The chemical problem at this site on Caldisphaera precorrin-2 dehydrogenase is that greasy and charged groups sit side by side. Leucines and isoleucines are interspersed with lysines along a strand and the loop before it, and an acidic helix lies alongside. A minibinder, here 64 residues long, has to cover nonpolar surface without stranding those charges away from water.

Target sequence: MTHIPLYIDFDGLKVLVIGGGNVGARRSITFLESGAIVTVVASYFNESLLKINDKKLKLIKMEIKKPEDLNELIENNDLIVLTTDNEFINNGIYKIAKEKGKLINNATNSSMGNVIVPFRKKIYDNLEVAVTSLGYTGIAARRSLEKIENCLENDIEIKTLYDSMKEFKKYIKEKIKNPKIRYRLYFEVEKDEIYEKYVKEGKLNEAIERAKEIIKNYIKDMDK

Starting binder: SKFRLEVLEWDGEGLRPAIVVEEEDEGDSVLYIVRYYDPKEKEFFVIYEARTKDKAMEFLAELN

A model of the two together, with the target as the first chain:
Amino acid sequence: MTHIPLYIDFDGLKVLVIGGGNVGARRSITFLESGAIVTVVASYFNESLLKINDKKLKLIKMEIKKPEDLNELIENNDLIVLTTDNEFINNGIYKIAKEKGKLINNATNSSMGNVIVPFRKKIYDNLEVAVTSLGYTGIAARRSLEKIENCLENDIEIKTLYDSMKEFKKYIKEKIKNPKIRYRLYFEVEKDEIYEKYVKEGKLNEAIERAKEIIKNYIKDMDK
Amino acid sequence: SKFRLEVLEWDGEGLRPAIVVEEEDEGDSVLYIVRYYDPKEKEFFVIYEARTKDKAMEFLAELN
Repeated sequence: MTHIPLYIDFDGLKVLVIGGGNVGARRSITFLESGAIVTVVASYFNESLLKINDKKLKLIKMEIKKPEDLNELIENNDLIVLTTDNEFINNGIYKIAKEKGKLINNATNSSMGNVIVPFRKKIYDNLEVAVTSLGYTGIAARRSLEKIENCLENDIEIKTLYDSMKEFKKYIKEKIKNPKIRYRLYFEVEKDEIYEKYVKEGKLNEAIERAKEIIKNYIKDMDK
Repeated sequence: SKFRLEVLEWDGEGLRPAIVVEEEDEGDSVLYIVRYYDPKEKEFFVIYEARTKDKAMEFLAELN
């Protein structure tokens, strides 16, 4: 069985969360922050859920005796999130949801689901890292993410590359209107030995000015 | 025990039941009653009855 990593825009999608404990609350908040419409079904709710005043959050208090009681809720949602410690209920809901072709995140048994929610961290504005062990060891995945985060936060080369390319992208879009030419010039700047040296040395302004110089030389040559 | 669920809604001070679906005995059979809390009247009113749990849950899912 093979998973493909995806970043999915959950704005306006419907998420059904089974369980209102700590795990259910964390999953609910994650999807609410992505703009999803979240329904939580549980016999009790963690205080963090009870404090949320958001029209996209619905709390349904019930004791689930039979998985079949949730058939219509499952049908009306896009992603089903299983978080309870009741294996009978979780497995029963999984089977119903799978038969209906739903996306299923099972926080207690990843083999009884088809979606994994990885550990993730935003490193810069628009650079994220996500790590999963595909259900084999959450401890190793979490600690791996911590090492990657520390490595990238303290890496002057990657920070300089990110920041200089971000500024260069703004510059080249103003100067070069043809996107195919912009793609060629991105590649040329990346391979430039002088630019690369400044990036490795953490010399942000020098890296930016070198990248701009390459564009200015291209424009000058084209005008000839 | 009898089937019961509550849809909770924020009323400005806390979460309270706004819709209740409940199993009720009716002689030798069972009804599933959907009640709505009218905040103006401060009372629950029956808005749907069903002979099966599935139909009551279908009504609830479509209501929201």

All structures and binding outcomes here are computed estimates of the interface, and none has been checked by experiment. Each mutant is compared with the parent, meaning the best design up to that point.

The first mutant combines W10L in the binder's first strand, L15M in its second strand and M57N in its helix, and computed binding goes down. Neither it nor the parent can be placed reliably on the target, so contacts cannot explain the drop. Losing nonpolar surface at positions 10 and 57 is one possibility.

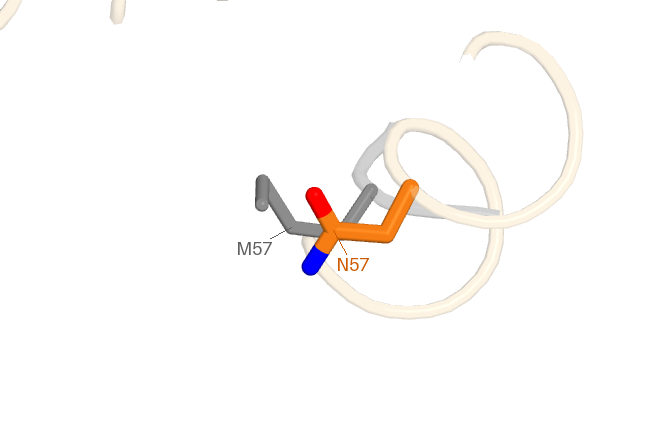
M57N, with the parent overlaid on the mutant's pose and no target residue in range; close-ups show old side chains in gray, new ones in orange and target residues in blue. Throughout, dashed lines are the polar contacts of just the one model drawn; a bond that most other predictions lack is treated as absent in the text.

With F3Y in the opening loop and L5D and E6S in the first strand, the binder is predicted to bind worse. Its placement stays uncertain. Aspartate generally suits strands poorly, though L5D cannot be separated from the other changes.

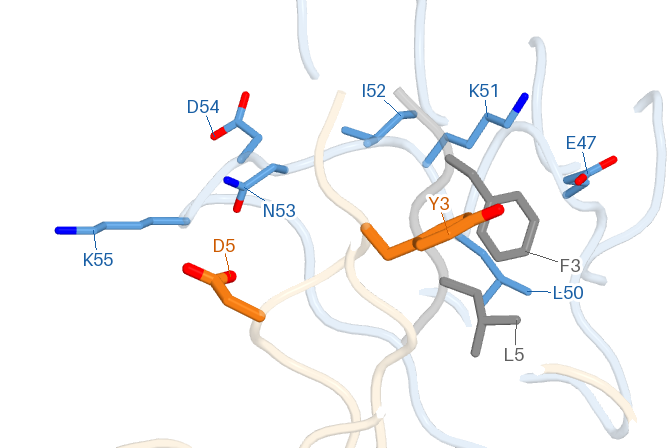
F3Y and L5D near target E47, L50, K51, I52, N53, D54 and K55, with the parent overlaid on the mutant's pose.

M57K alone comes out behind in the prediction. It puts a charged tip on a flexible, nonpolar helix side chain. That suggests methionine is the better fit, although there is no dependable binding geometry to show why.

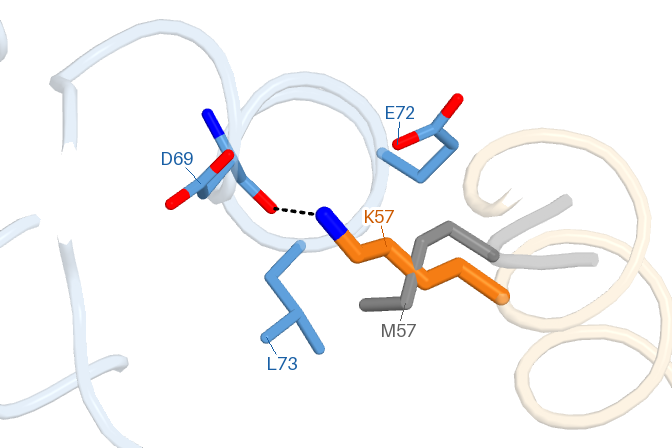
M57K beside target D69, E72 and L73.

Combining F3N, L5D, E58K in the helix and N64Q at the tail sends computed binding down. Two hydrophobic side chains near the N-terminus turn polar and a helix charge is reversed, but the binder's position is too uncertain to say which matters.

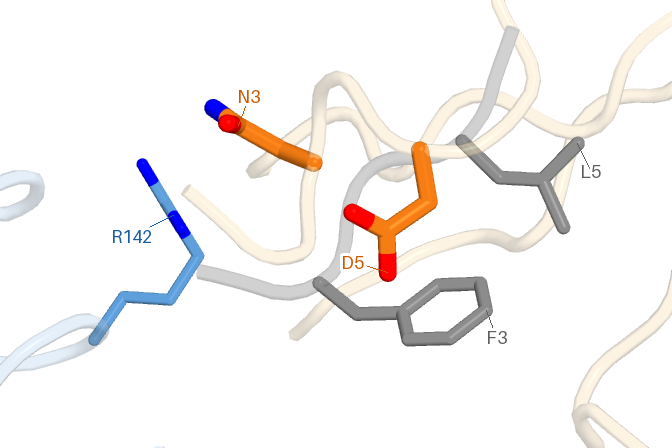
F3N and L5D with target R142, the parent superimposed on the mutant.

The mutant carrying F3Y, K53R and M57K is predicted to bind worse, again without a settled orientation. F3Y keeps an aromatic ring, and K53R keeps a positive charge on the helix. M57K is a reasonable suspect, since it is also unfavorable alone.

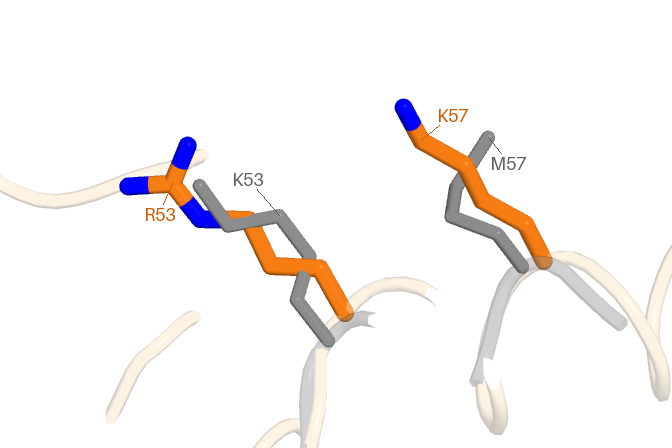
M57K and K53R, with the parent superimposed and no target residue near enough to draw.

V7Y, in the first strand, leaves computed binding about level. The model can now place the binder, with Y7 resting against target I60. A ring reaches farther than valine and suits a nonpolar partner, yet the contact brings no clear advantage, so the parent keeps V7.

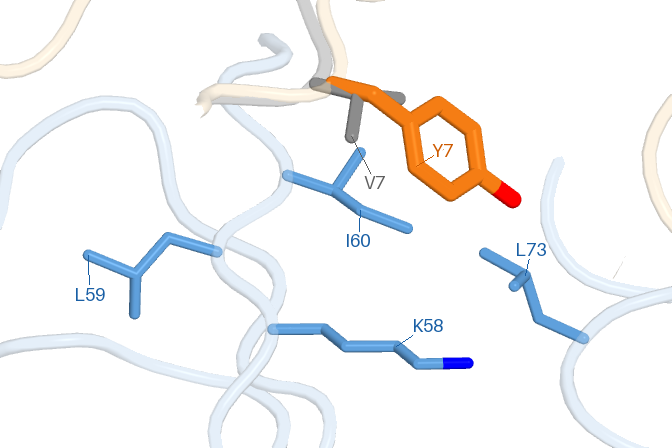
V7Y with target K58, L59, I60 and L73.

Next come the loop changes S1D and E13K, together with L15Q and E58K, and the mutant falls behind in the prediction. Two acids become bases, the N-terminus gains an acid and a strand leucine turns polar. No trustworthy interface emerges to tell these effects apart.

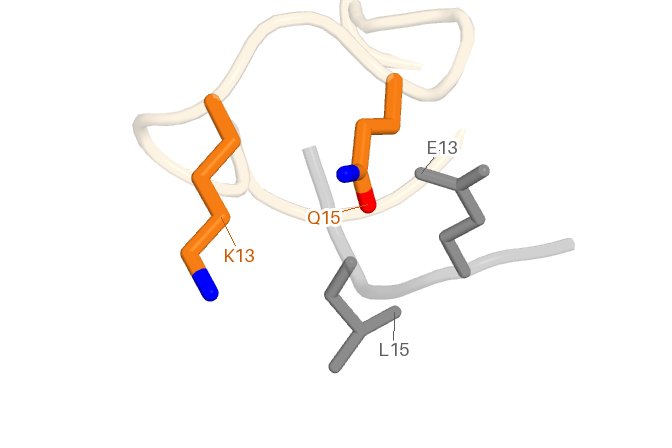
L15Q and E13K, with the parent overlaid and no target residue within drawing distance.

For L5Y, E6F, E58R and N64Q, computed binding goes down. The first strand gains two neighboring aromatic rings, but the binder finds no definite seat. Extra aromatic surface is apparently not enough in this combination.

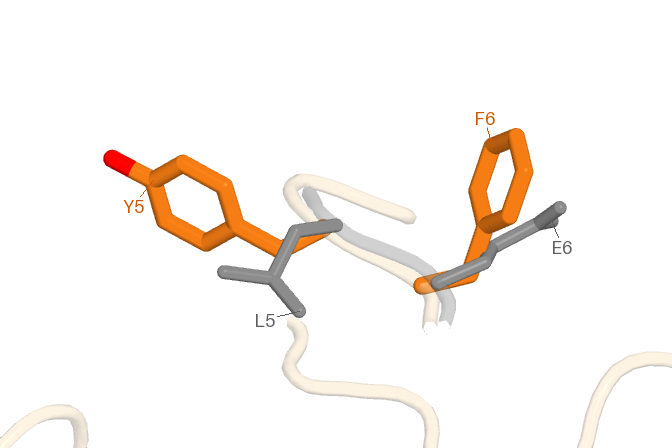
L5Y and E6F in an overlay of parent on mutant, with no target residue close by.

E6Q, L8I and K53G together are predicted to bind worse. The strand changes remove a charge and move a side-chain branch, while glycine tends to loosen a helix. Any of these could contribute, and the docking is too doubtful to decide.

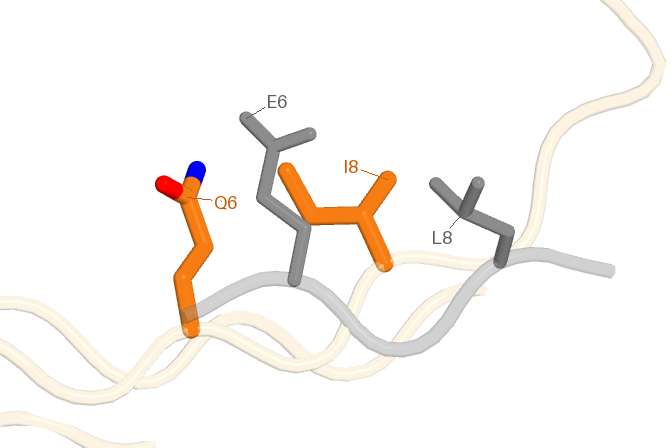
L8I and E6Q, with the parent superimposed and no target residue in range.

A mutant with F3N, E6D and L15A comes out behind in the prediction. It gives up hydrophobic bulk at positions 3 and 15 and shortens an acid in the strand. There are no reliable contacts to interpret.

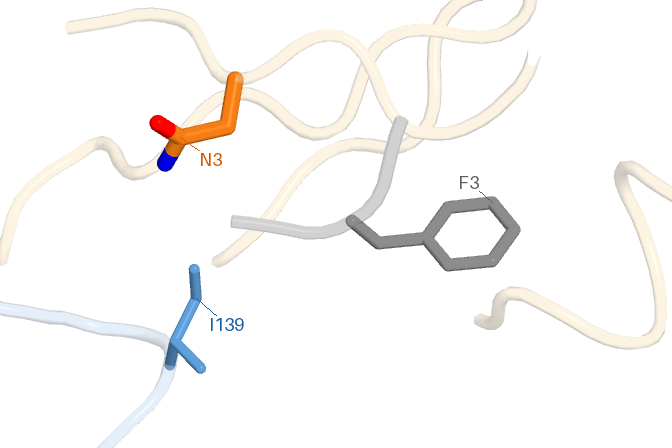
F3N near target I139, with the parent laid over the mutant's pose.

R4D, W10Y and E58N lower computed binding. The first strand has a charge reversed and its largest ring made smaller, and the helix loses an acid. The binding mode remains unresolved, as does the cause, and the starting sequence is still the parent.

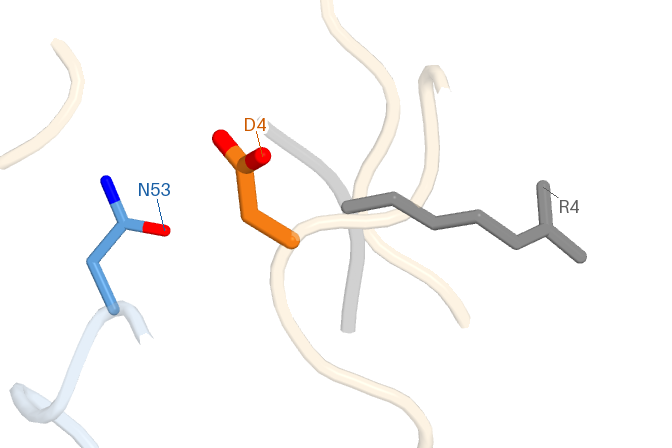
R4D near target N53, with the parent laid over the mutant's pose.

L15Y, alone in the second strand, is predicted to bind far better. The leucine parent has no dependable placement, whereas Y15 lies against target L50 and L59 and hydrogen-bonds to the backbone of target I52.

Tyrosine probably suits this spot because it does two jobs. Its ring covers exposed leucines, and its hydroxyl can meet a backbone polar group, a directional interaction that may help fix the binder's orientation. Leucine, methionine, glutamine and alanine all lack that pairing, although the last three appear only alongside other changes. This mutant becomes the parent.

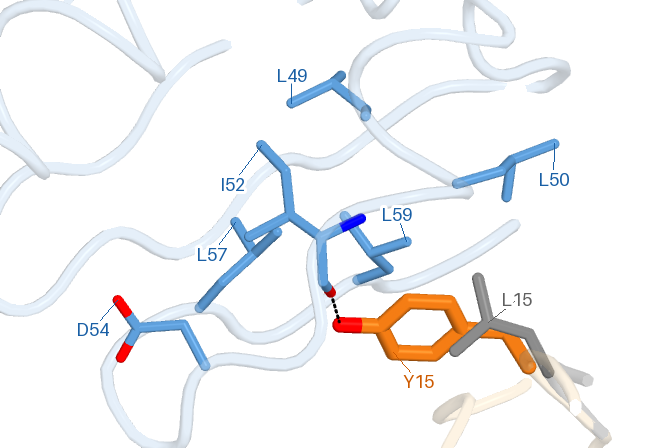
L15Y among target L49, L50, I52, D54, L57 and L59.

With K53Y, E58K and E62N, all in the binder's helix, computed binding goes up. In the parent, binder E58 presses against target E72, putting two negative charges together. K58 keeps that packing and removes the likely repulsion, though no salt bridge is seen. Binder K53 has a salt bridge to target D69 but also sits near the positive target K66. Y53 gives up both, stays against D69 and hydrogen-bonds to its backbone. N62 just grazes target N76, where E62 has no consistent partner.

Elsewhere, binder Y15 gains packing against target I52, binder A61 gains packing and a backbone hydrogen bond with target N76, and binder F3 loses touch with target D69. Relief of like-charge crowding is a plausible explanation, but no single change can take the credit. All three carry forward.

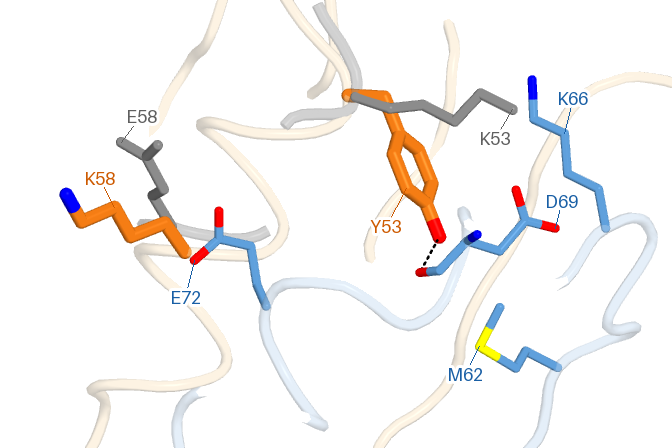
K53Y and E58K with target M62, K66, D69 and E72.

L5Y, Y15L and D54Y put the next mutant far behind in the prediction, and it loses any well-defined position on the target. In the parent, Y15 covers target L50, I52 and L59 and bonds to the I52 backbone, L5 nestles against target I60 and M62, and binder D54 only brushes target E72. Removing Y15 is the likeliest cause, given the large effect of the opposite change alone. The bulkier residues at 5 and 54 may add to the damage, and the parent stands.

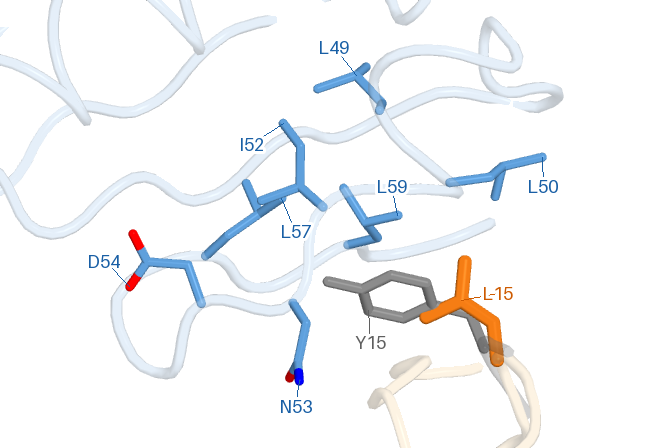
Y15L among target L49, L50, I52, N53, D54, L57 and L59.

The combination of S1D, Y53K, L60I and L63K is predicted to bind better. Back at position 53, lysine exchanges the hydrogen bond to the backbone of target D69 for a salt bridge with its side chain, and still packs there. The other contacts are faint. Binder residue 1 skims target K65 and residue 63 skims target K58 both before and after, while binder I60 makes a glancing contact with target I60 that leucine does not sustain.

The restored ion pair may drive the gain, which would suggest that K53Y was a passenger earlier, but neither mutant isolates that position. All four changes are kept.

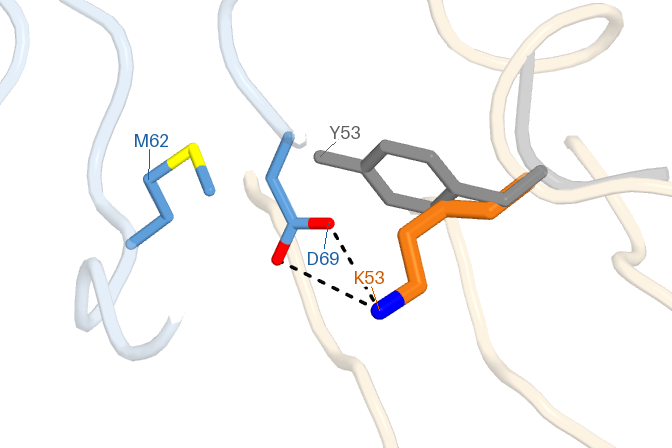
Y53K with target M62 and D69.

That mutant is the best of the series, with a confidently modelled interface and far better predicted binding than the start. It differs from the start by S1D, L15Y, E58K, L60I, E62N and L63K.

Final binder: DKFRLEVLEWDGEGYRPAIVVEEEDEGDSVLYIVRYYDPKEKEFFVIYEARTKDKAMKFIANKN

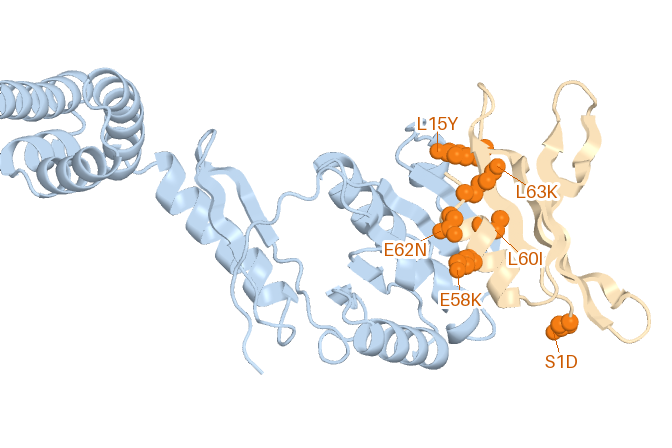
The whole final complex, with the target in pale blue, the binder in pale orange and side chains that differ from the start as orange spheres.

What the predictions favor most clearly is tyrosine at binder position 15, with its ring on target L50, I52 and L59 and a hydrogen bond to the I52 backbone. Beside it, the binder's first strand pairs with the target's strand through backbone hydrogen bonds, E6 to target K61 and L8 to target L59. Large nonpolar side chains flank that pairing: F3 on target M62, L5 on target I60 and M62, L8 on target F45 and L59, and W10 along target K51, I52 and N53. Their roles are read from the final model, since none is changed alone.

Facing the acidic target helix, the favored design has lysines at 53 and 58, against target D69 and E72 respectively, and a nonpolar M57 on target E72 and L73. Hydrogen bonds finish the edge, from the A61 backbone and N62 to target N76, and from the N64 backbone to target K58.

The predictions argue against giving up Y15 and, in the starting background at least, against lysine at 57. More tentatively, they disfavor an acid facing target E72 and stripping the nonpolar side chains in and around the first strand. Added aromatic bulk is not favored for its own sake: it pays most clearly where the ring and its hydroxyl both find partners.